# Mutating an antibody Fv against thioredoxin

The target is thioredoxin from Eubacteriales (its residues carry no prefix): MAKIVSTEEFREEIKNGVTLVDFFATWCGPCKMLAPVLEELATEMEGKAKIIKVDIDESAELADEFRISSVPTMMIFKDGKQEDMMVGFLPKDRIKETLEAHV

The starting Fv (heavy chain H: and light chain L:, each numbered sequentially): VH: QVQLVQSGAEVKKPGSSVKVSCKASGGTFSYSYISWVRQAPGQGLEYLGWIFPLFDETKYNEKFKGRVTITADKSTSTAYMELSSLRSEDTAVYYCARDSDDPYTFTPLEYWGQGTMVTVSS VL: DVVMTQSPLSLPVTLGQPASISCRSSQSLGQNSANIHLYWFQQRPGQSPRRLIYKLSNRDSGVPDRFSGSGSGTDFTLKISRVEAEDVGVYYCMQILKGRFTFGQGTKLEIK

Computed backbone of the complex, before any changes:
């Protein structure tokens, strides 16, 4: 399950392992389309990578820190370090391919 | 190429309801927000709410919560706005509007319907 | 909800002269200009609104480059470098924080 996290939870979650972060907004159509894709992916990546979500309206400081210029934006972190980024809606297999390359 | 065509003008009595339709063509209806905005004569724009048709998800301006219902029929690519318990203050032009189709740059209210005049009078 | 306050509400301008419309929000819309969701609309007499500027400073297709948007935090500006007769109408700013869209009151631009 792709959990929506607070700023503090975000910092804890990305510390170790591989984490995909979806920066989203509740008013964003492509974000709505991406949500079920990420739920499926979270199930498929269990034990390999974590998937979390950050609401840019609730965590504006994170959106500013990572210079999020559009939504959705997905970032891949490995042991706290940003390793990759994808902008906009993408199908599950494309996201999975990119995420697995970092596992 | 996105077009939004609204239903015709309506004259209603206080206490009744009105339902305005907005038929979309071009683009992908189910994956686009449809928003409703009104404008009373000589006044500014006032947002009513939106629907995301794929999931029938809605959000309403609190001012109208309880009186406004926004629905969509995906099979006909048509959104509806129903306003109940009409008062004279509800006399306005009602617009539907739609977000962009761009999966990389979401931007609201890019396409607008022609407007539907709703007059509430005794 | 975020209140959007425009000034002036009435703006008479001589043809060919610049015009500037202010929009102020009751809470910050952000400091990163690439992620500020502030929008401008134009409504010509008798017409539906038309979007001019999206996400602070990006002109929609077909909008002349004499229109520009700027700002950050709570203070935003729409500028028209040289007003033309076709620019007559009412201009609205709008914000979308948390999916709760609110408009400014409108600024009526007229040729004097």
């Amino acid at each position: 399950m792709a959990k929506i996290v607070s700023t503090e939870e975000f910092r804890e979650e990305i510390k170790n392992g591989v984490t995909l972060v979806d920066f989203f907004a509740t008013w964003c159509g492509p974000c709505k389309m991406l949500a079920p894709v990420l739920e499926e992916l979270a199930t498929e990546m269990e034990g390999k990578a974590k998937i979390i979500k950050v609401d840019i309206d609730e965590s504006a400081e994170l959106a500013d820190e990572f210079r999020i210029s559009s939504v959705p934006t997905m970032m891949i972190f490995k042991d706290g370090k940003q390793e990759d980024m994808m902008v906009g809606f993408l199908p599950k297999d494309r996201i999975k391919e990119t995420l697995e390359a970092h596992v | 190429q996105v077009q939004l065509v609204q239903s015709g003008a309506e004259v209603k009595k206080p206490g009744s309801s009105v339902k305005v339709s907005c038929k979309a063509s071009g683009g992908t209806f189910s994956y686009s927000y449809i928003s409703w905005v009104r404008q009373a004569p000589g006044q500014g724009l006032e947002y009513l709410g939106w629907i995301f048709p794929l999931f029938d998800e809605t959000k309403y301006n609190e001012k109208f919560k309880g009186r406004v219902t926004i629905t969509a029929d995906k099979s006909t690519s048509t959104a509806y706005m129903e306003l109940s318990s009409l008062r004279s203050e509800d006399t306005a032009v009602y617009y539907c509007a739609r977000d962009s189709d761009d999966p990389y740059t979401f931007t609201p209210l890019e396409y607008w319907g022609q407007g539907t005049m709703v007059t509430v009078s005794s | 909800d975020v209140v959007m306050t425009q000034s002036p509400l009435s703006l008479p301008v001589t043809l060919g002269q610049p015009a500037s419309i202010s929009c102020r929000s009751s809470q910050s819309l952000g400091q990163n200009s690439a992620n500020i969701h502030l929008y401008w609309f134009q409504q010509r007499p008798g017409q539906s609104p038309r979007r001019l500027i999206y996400k602070l400073s990006n002109r929609d297709s077909g909008v002349p480059d004499r229109f520009s948007g700027s700002g950050s935090g709570t203070d935003f500006t729409l500028k028209i470098s040289r007003v033309e007769a076709e620019d007559v109408g009412v201009y609205y700013c709008m914000q979308i924080l948390k999916g709760r869209f609110t408009f400014g009151q409108g600024t009526k631009l007229e040729i004097k």

All structures and binding effects described here are computed predictions, not experimental measurements.

## Round 1: H:F106Y and L:N32F

H:F106, in CDR-H3, rests on target W27, C28 and P30, while L:N32, in CDR-L1, only grazes A63, D64, R67 and I68. With H:F106Y and L:N32F, predicted binding improves, and this design becomes the incumbent.

The tyrosine adds G29, and L:F32 lies across D64, R67, I68 and S69, although L:N35 loses its hydrogen bond to the I68 backbone. Broader packing probably explains the gain, but either mutation could be responsible.

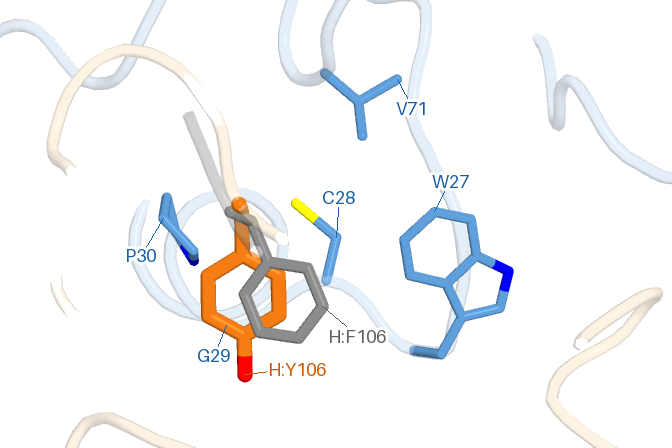
H:F106Y beside W27, C28, G29 and P30, with the old side chain gray, the new one orange and target residues blue. Throughout, dashed lines are the polar contacts of just the one model drawn; the discussion ignores those that don't recur across predictions.

## Round 2: H:F52W

H:F52, in CDR-H2, sits against G29 and K32 on a target helix. Judged against the incumbent, H:F52W confers greatly diminished predicted binding and is dropped.

The Fv docks differently, with the tryptophan on F24 and A35. The larger ring probably cannot fit the original site.

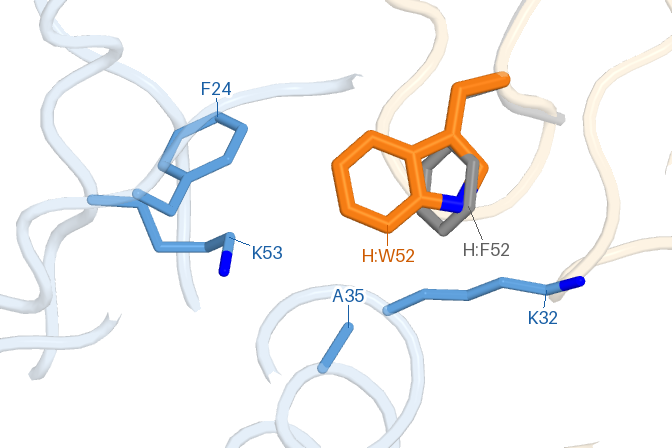
H:F52W near F24, K32 and A35, with the old binder laid onto the new pose.

## Round 3: H:F52D and L:N35V

H:F52 covers G29 and K32, and L:N35, in CDR-L1, touches I68. Introducing H:F52D and L:N35V decreases predicted affinity, so the incumbent stands.

The aspartate hardly reaches K32, the valine moves to R67, and L:F32 and L:A34 leave S69. New contacts elsewhere with M33 and V87 apparently do not compensate. Charge may be a poor substitute for the H:F52 ring, though the two effects are not separated.

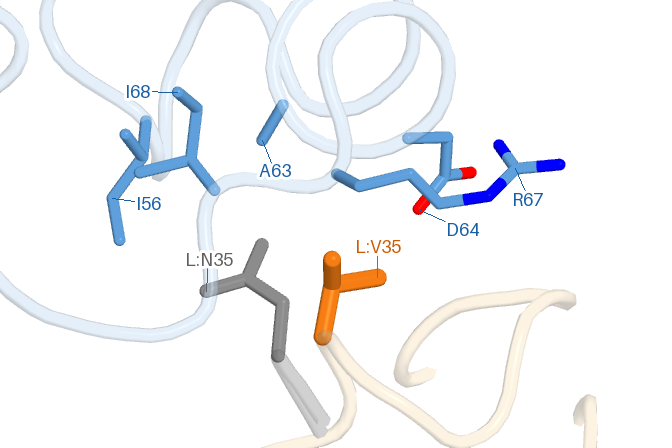
L:N35V among A63, D64, R67 and I68.

## Round 4: H:Y106P and L:L97M

H:Y106 spans W27 through P30, whereas L:L97, in CDR-L3, just brushes target D57. In the model, H:Y106P with L:L97M seems unfavorable to binding, and neither is kept.

Proline holds only C28 and P30, while methionine is as marginal as leucine was. Losing the ring's cover of W27 and G29 is the likelier cause.

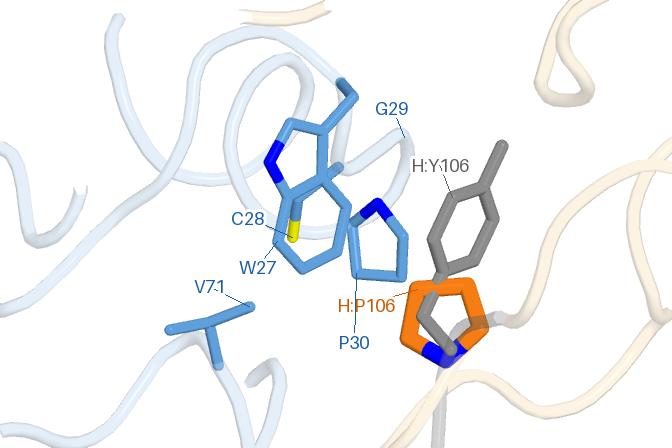
H:Y106P beside W27, C28, G29 and P30.

## Round 5: L:H37L and L:L97N

L:H37, in CDR-L1, leans on W27, and L:L97 lies at the edge of target D57. With L:H37L and L:L97N, predicted binding weakens sharply, and the pair is discarded.

The model finds no reliable placement for the Fv, so there are no contacts to explain the loss.

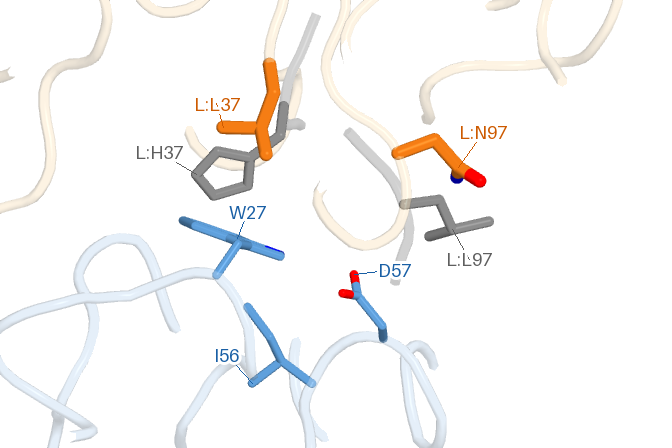
L:H37L and L:L97N with target W27, I56 and D57.

## Round 6: H:Y106V and L:F32H

H:Y106 covers W27 through P30, and L:F32 covers D64 and R67 through S69. Relative to the incumbent, H:Y106V with L:F32H confers diminished predicted binding, so both aromatic residues stay.

Valine reaches only C28 and P30. Histidine hydrogen-bonds to R67 but gives up the other three partners, and L:N35 trades I68 for a hydrogen bond to D64. The new polar contacts probably cannot repay the lost packing.

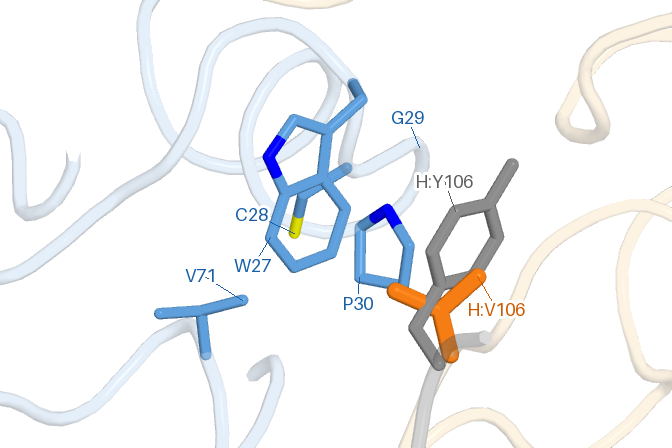
H:Y106V beside W27, C28, G29 and P30.

## Round 7: L:L97T

L:L97 makes only glancing contact with target D57. Introducing L:L97T greatly decreases predicted affinity, and the incumbent is unchanged.

Threonine has no consistent target partner. Elsewhere, contacts form with V87 and A63, but H:Y33 loses G29, L:F32 loses S69 and L:N35 loses I68. A large hydrophobic residue here may support the surrounding loops in a way that a small, polar one cannot.

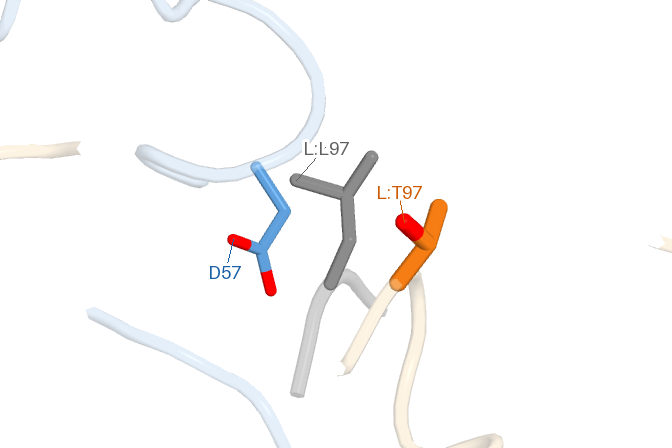
L:L97T near target D57.

## Round 8: H:Y106L and L:G30N

H:Y106 lies along W27 through P30, and L:G30, in CDR-L1, scarcely meets D64. Placed in the incumbent, H:Y106L and L:G30N seem strongly unfavorable to predicted binding and are dropped.

No dependable pose emerges. Removing the tyrosine ring is a plausible cause, but so is losing the glycine's backbone freedom.

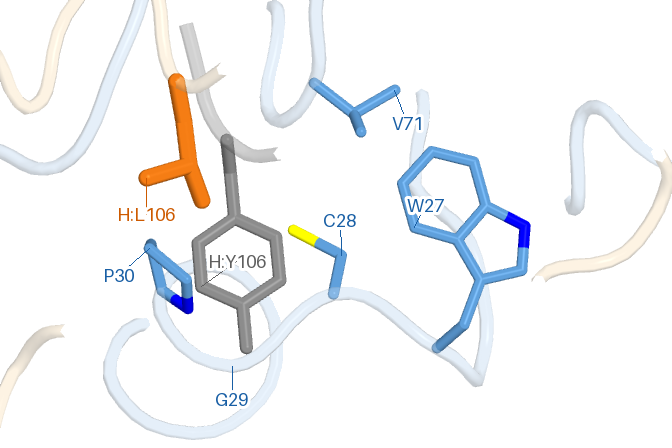
H:Y106L with W27, C28, G29 and P30.

## Round 9: H:Y106I and L:I96Y

Both H:Y106 and L:I96, in CDR-L3, press against W27. With H:Y106I and L:I96Y, predicted binding weakens greatly, and the incumbent stands.

Again the complex is too uncertain to read. Reshaping two neighbors of W27 at once may spoil the fit around its indole ring.

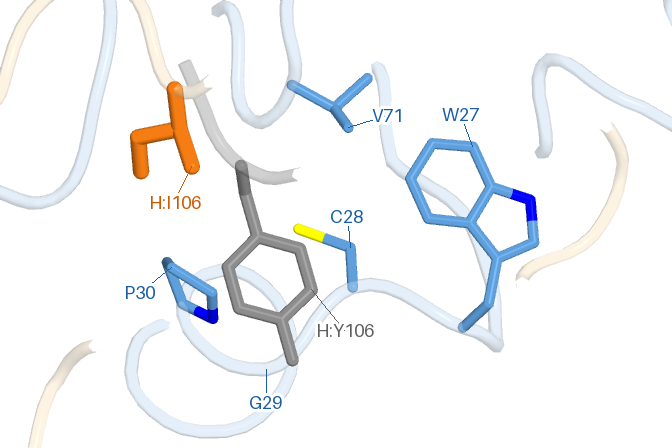
H:Y106I with W27, C28, G29 and P30.

## Round 10: H:Y33N

H:Y33, in CDR-H1, hydrogen-bonds to the T26 backbone and touches W27, C28, G29 and K32. Judged against the incumbent, H:Y33N confers improved predicted binding and is carried forward.

Asparagine gives up that packing and bonds to the W27 backbone instead, while H:E57 settles against K32. A short amide probably satisfies this stretch of backbone with less crowding.

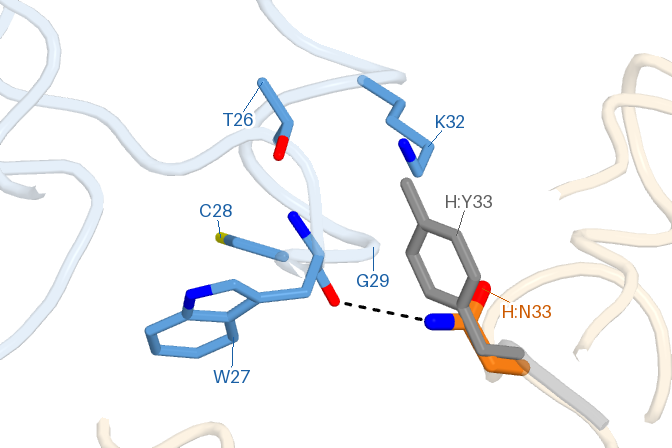
H:Y33N beside T26, W27, C28, G29 and K32.

## Round 11: H:Y31V and L:G99V

H:Y31, in CDR-H1, rests on M33, and L:G99, in CDR-L3, skims target T26, W27 and D57. Introducing H:Y31V and L:G99V sharply decreases computed affinity, so neither is retained.

H:V31 still meets M33 and L:V99 now contacts T26 and W27, while L:F32 loses its packing on D64. These changes hardly explain so large a loss, though valine may strain a loop suited to glycine.

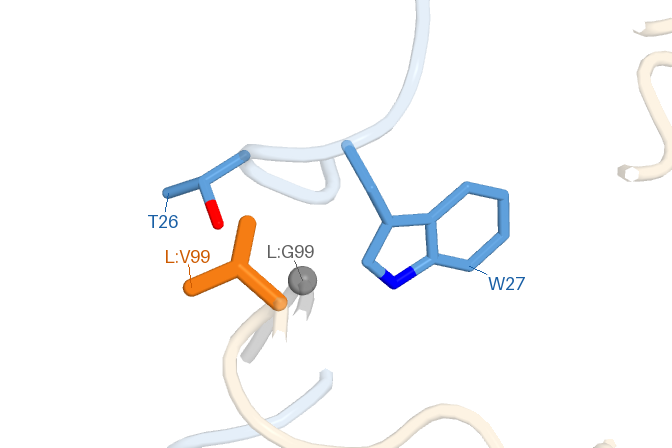
L:G99V beside T26 and W27.

## Round 12: L:H37L

L:H37, which lies against W27, now changes alone. In the incumbent, L:H37L seems unfavorable to modelled binding and is set aside.

Leucine still touches W27, and L:N35 gains a hydrogen bond to the A63 backbone. However, H:Y104 loses its backbone hydrogen bond to S70 and H:Y106 leaves G29. A polar residue here may help keep CDR-H3 seated.

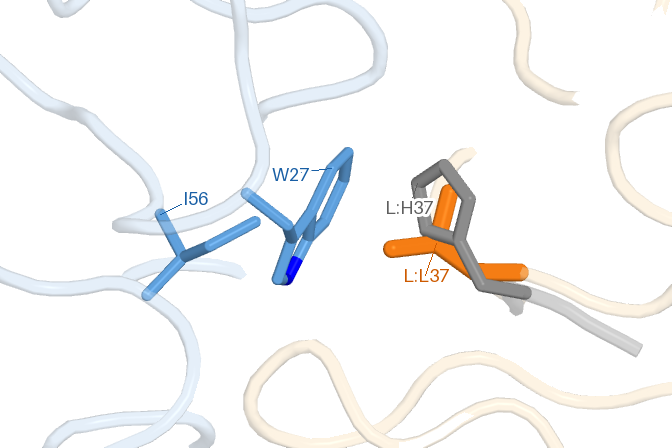
L:H37L beside W27 and I56.

## Round 13: L:L97F

L:L97 still only brushes target D57. With L:L97F, predicted binding improves, giving a new incumbent.

The ring now packs against target D57, with no other contact changes. Taken with the threonine result, this suggests that the position rewards hydrophobic bulk with enough reach to meet the target.

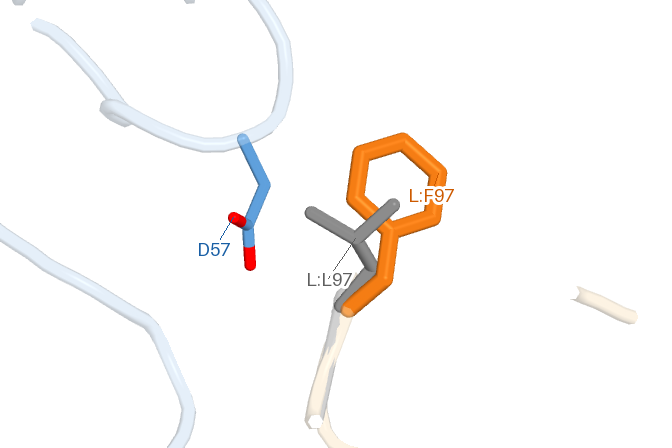
L:L97F near target D57.

## Round 14: L:G30Y

L:G30 sits at the fringe of D64. Compared with the incumbent, L:G30Y confers diminished predicted binding and is dropped.

Tyrosine finds A60 and L:N35 gains S69, but L:F32 stops packing against D64, I68 and S69. The added bulk appears to displace a more useful neighbor.

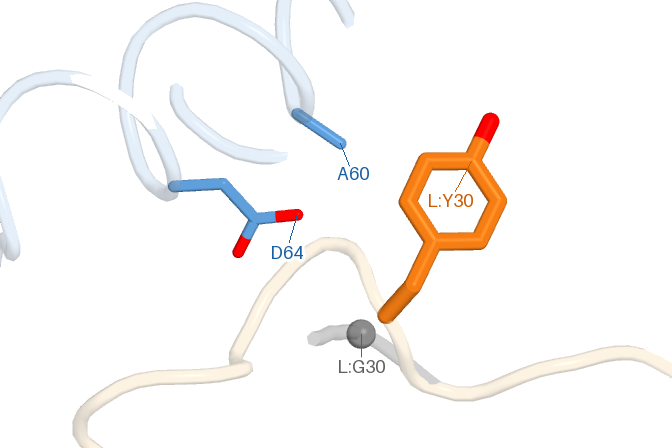
L:G30Y near A60 and D64.

## Round 15: H:P103T

H:P103, in CDR-H3, lightly touches G88 and F89. Introducing H:P103T leaves predicted affinity about unchanged, and the incumbent keeps its proline.

Threonine contacts P30 while L:F32 loses I68, so the gain and loss may cancel.

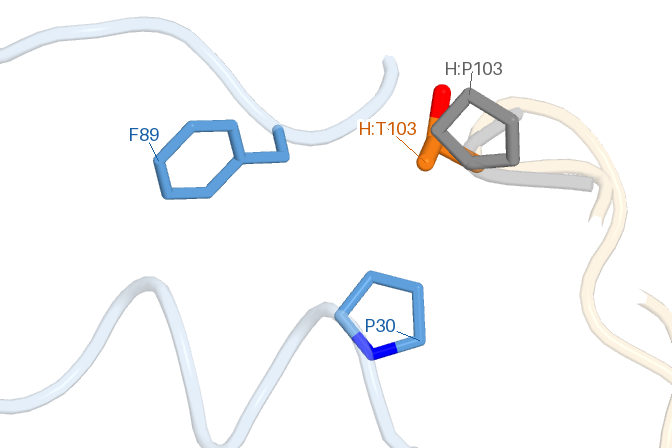
H:P103T near P30 and F89.

## Round 16: L:F32Y and L:G99R

L:F32 covers D64 and R67 through S69, with its backbone bonded to D64, and L:G99 grazes target T26, W27 and D57. Together, L:F32Y and L:G99R seem strongly unfavorable to predicted binding and are discarded.

Tyrosine keeps only the D64 and R67 packing, and arginine scarcely reaches W27. L:N35 gains hydrogen bonds, but target D57 loses its packing with L:F97 and its bond to the L:K98 backbone. Arginine may disturb CDR-L3, although the added hydroxyl could also contribute.

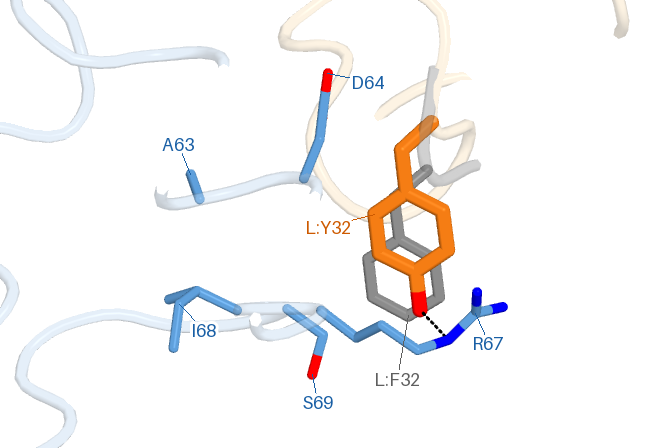
L:F32Y among D64, R67, I68 and S69.

## Round 17: H:E57D and L:H37K

H:E57, in CDR-H2, lies against K32 and forms a salt bridge with it, while L:H37 touches W27. With H:E57D and L:H37K, predicted binding improves, and both are kept.

The shorter acid retains the K32 bridge, and L:K37 forms a new one with target D57. L:I36 gains W27 and the L:S33 backbone bonds to D64, although L:F32 leaves I68 and S69. The added charge pair is a plausible cause, but neither mutation is tested alone.

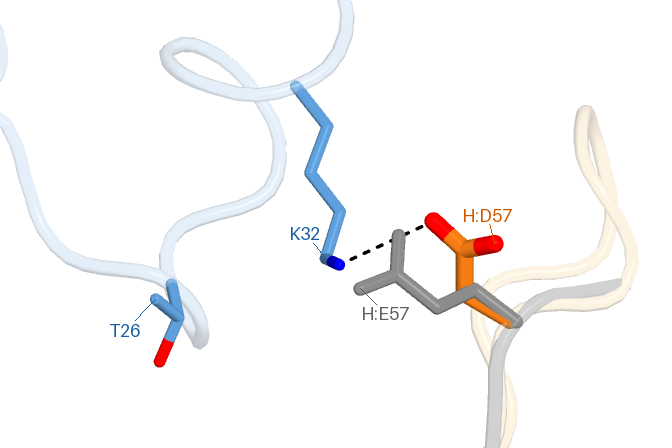
H:E57D near T26 and K32.

## The final design

The best design is the round 17 incumbent, carrying H:Y33N, H:E57D, H:F106Y, L:N32F, L:H37K and L:L97F. It is predicted to bind far better than the starting Fv, with a confidently modelled interface.

Its sequence: VH: QVQLVQSGAEVKKPGSSVKVSCKASGGTFSYSNISWVRQAPGQGLEYLGWIFPLFDDTKYNEKFKGRVTITADKSTSTAYMELSSLRSEDTAVYYCARDSDDPYTYTPLEYWGQGTMVTVSS VL: DVVMTQSPLSLPVTLGQPASISCRSSQSLGQFSANIKLYWFQQRPGQSPRRLIYKLSNRDSGVPDRFSGSGSGTDFTLKISRVEAEDVGVYYCMQIFKGRFTFGQGTKLEIK

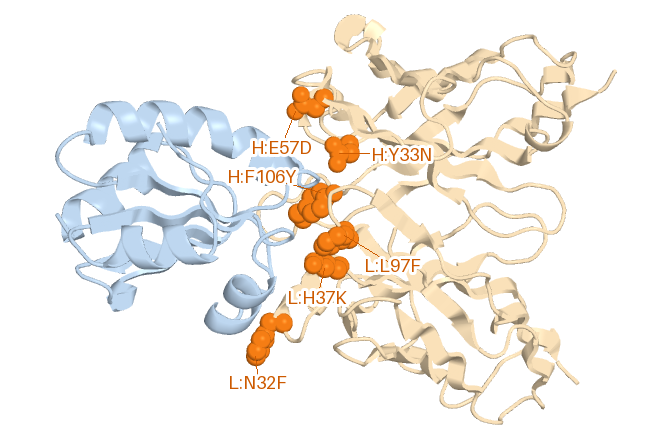
The whole final complex, with thioredoxin pale blue, the Fv pale orange and side chains that differ from the start as orange spheres.

## What thioredoxin wants from a binder

The predictions favor enclosing the target's W27 to P30 segment with aromatic and aliphatic side chains: H:Y106, H:W50, L:I36 and L:I96. A small amide at H:33, bonded to the W27 backbone, does better than tyrosine. Along the adjoining helix, H:F52 and H:F55 cover K32, and H:Y31 covers M33.

Around that core, the favored design pairs charges: H:D57 with target K32, L:K37 with target D57, and L:K98 with target E58. Phenylalanine is the preferred residue among those tried at L:97. CDR-L1 holds D64 through backbone hydrogen bonds and the L:F32 ring, while L:K55 and H:Y104 hydrogen-bond to S69 and S70, respectively.

The predictions disfavor tryptophan at H:52, threonine at L:97, leucine at L:37 and tyrosine at L:30. Designs that remove the ring at H:106, or replace L:F32 or L:G99, also consistently fare worse, though that evidence comes entirely from paired mutations. A new contact is best judged by whether the neighboring loops keep theirs.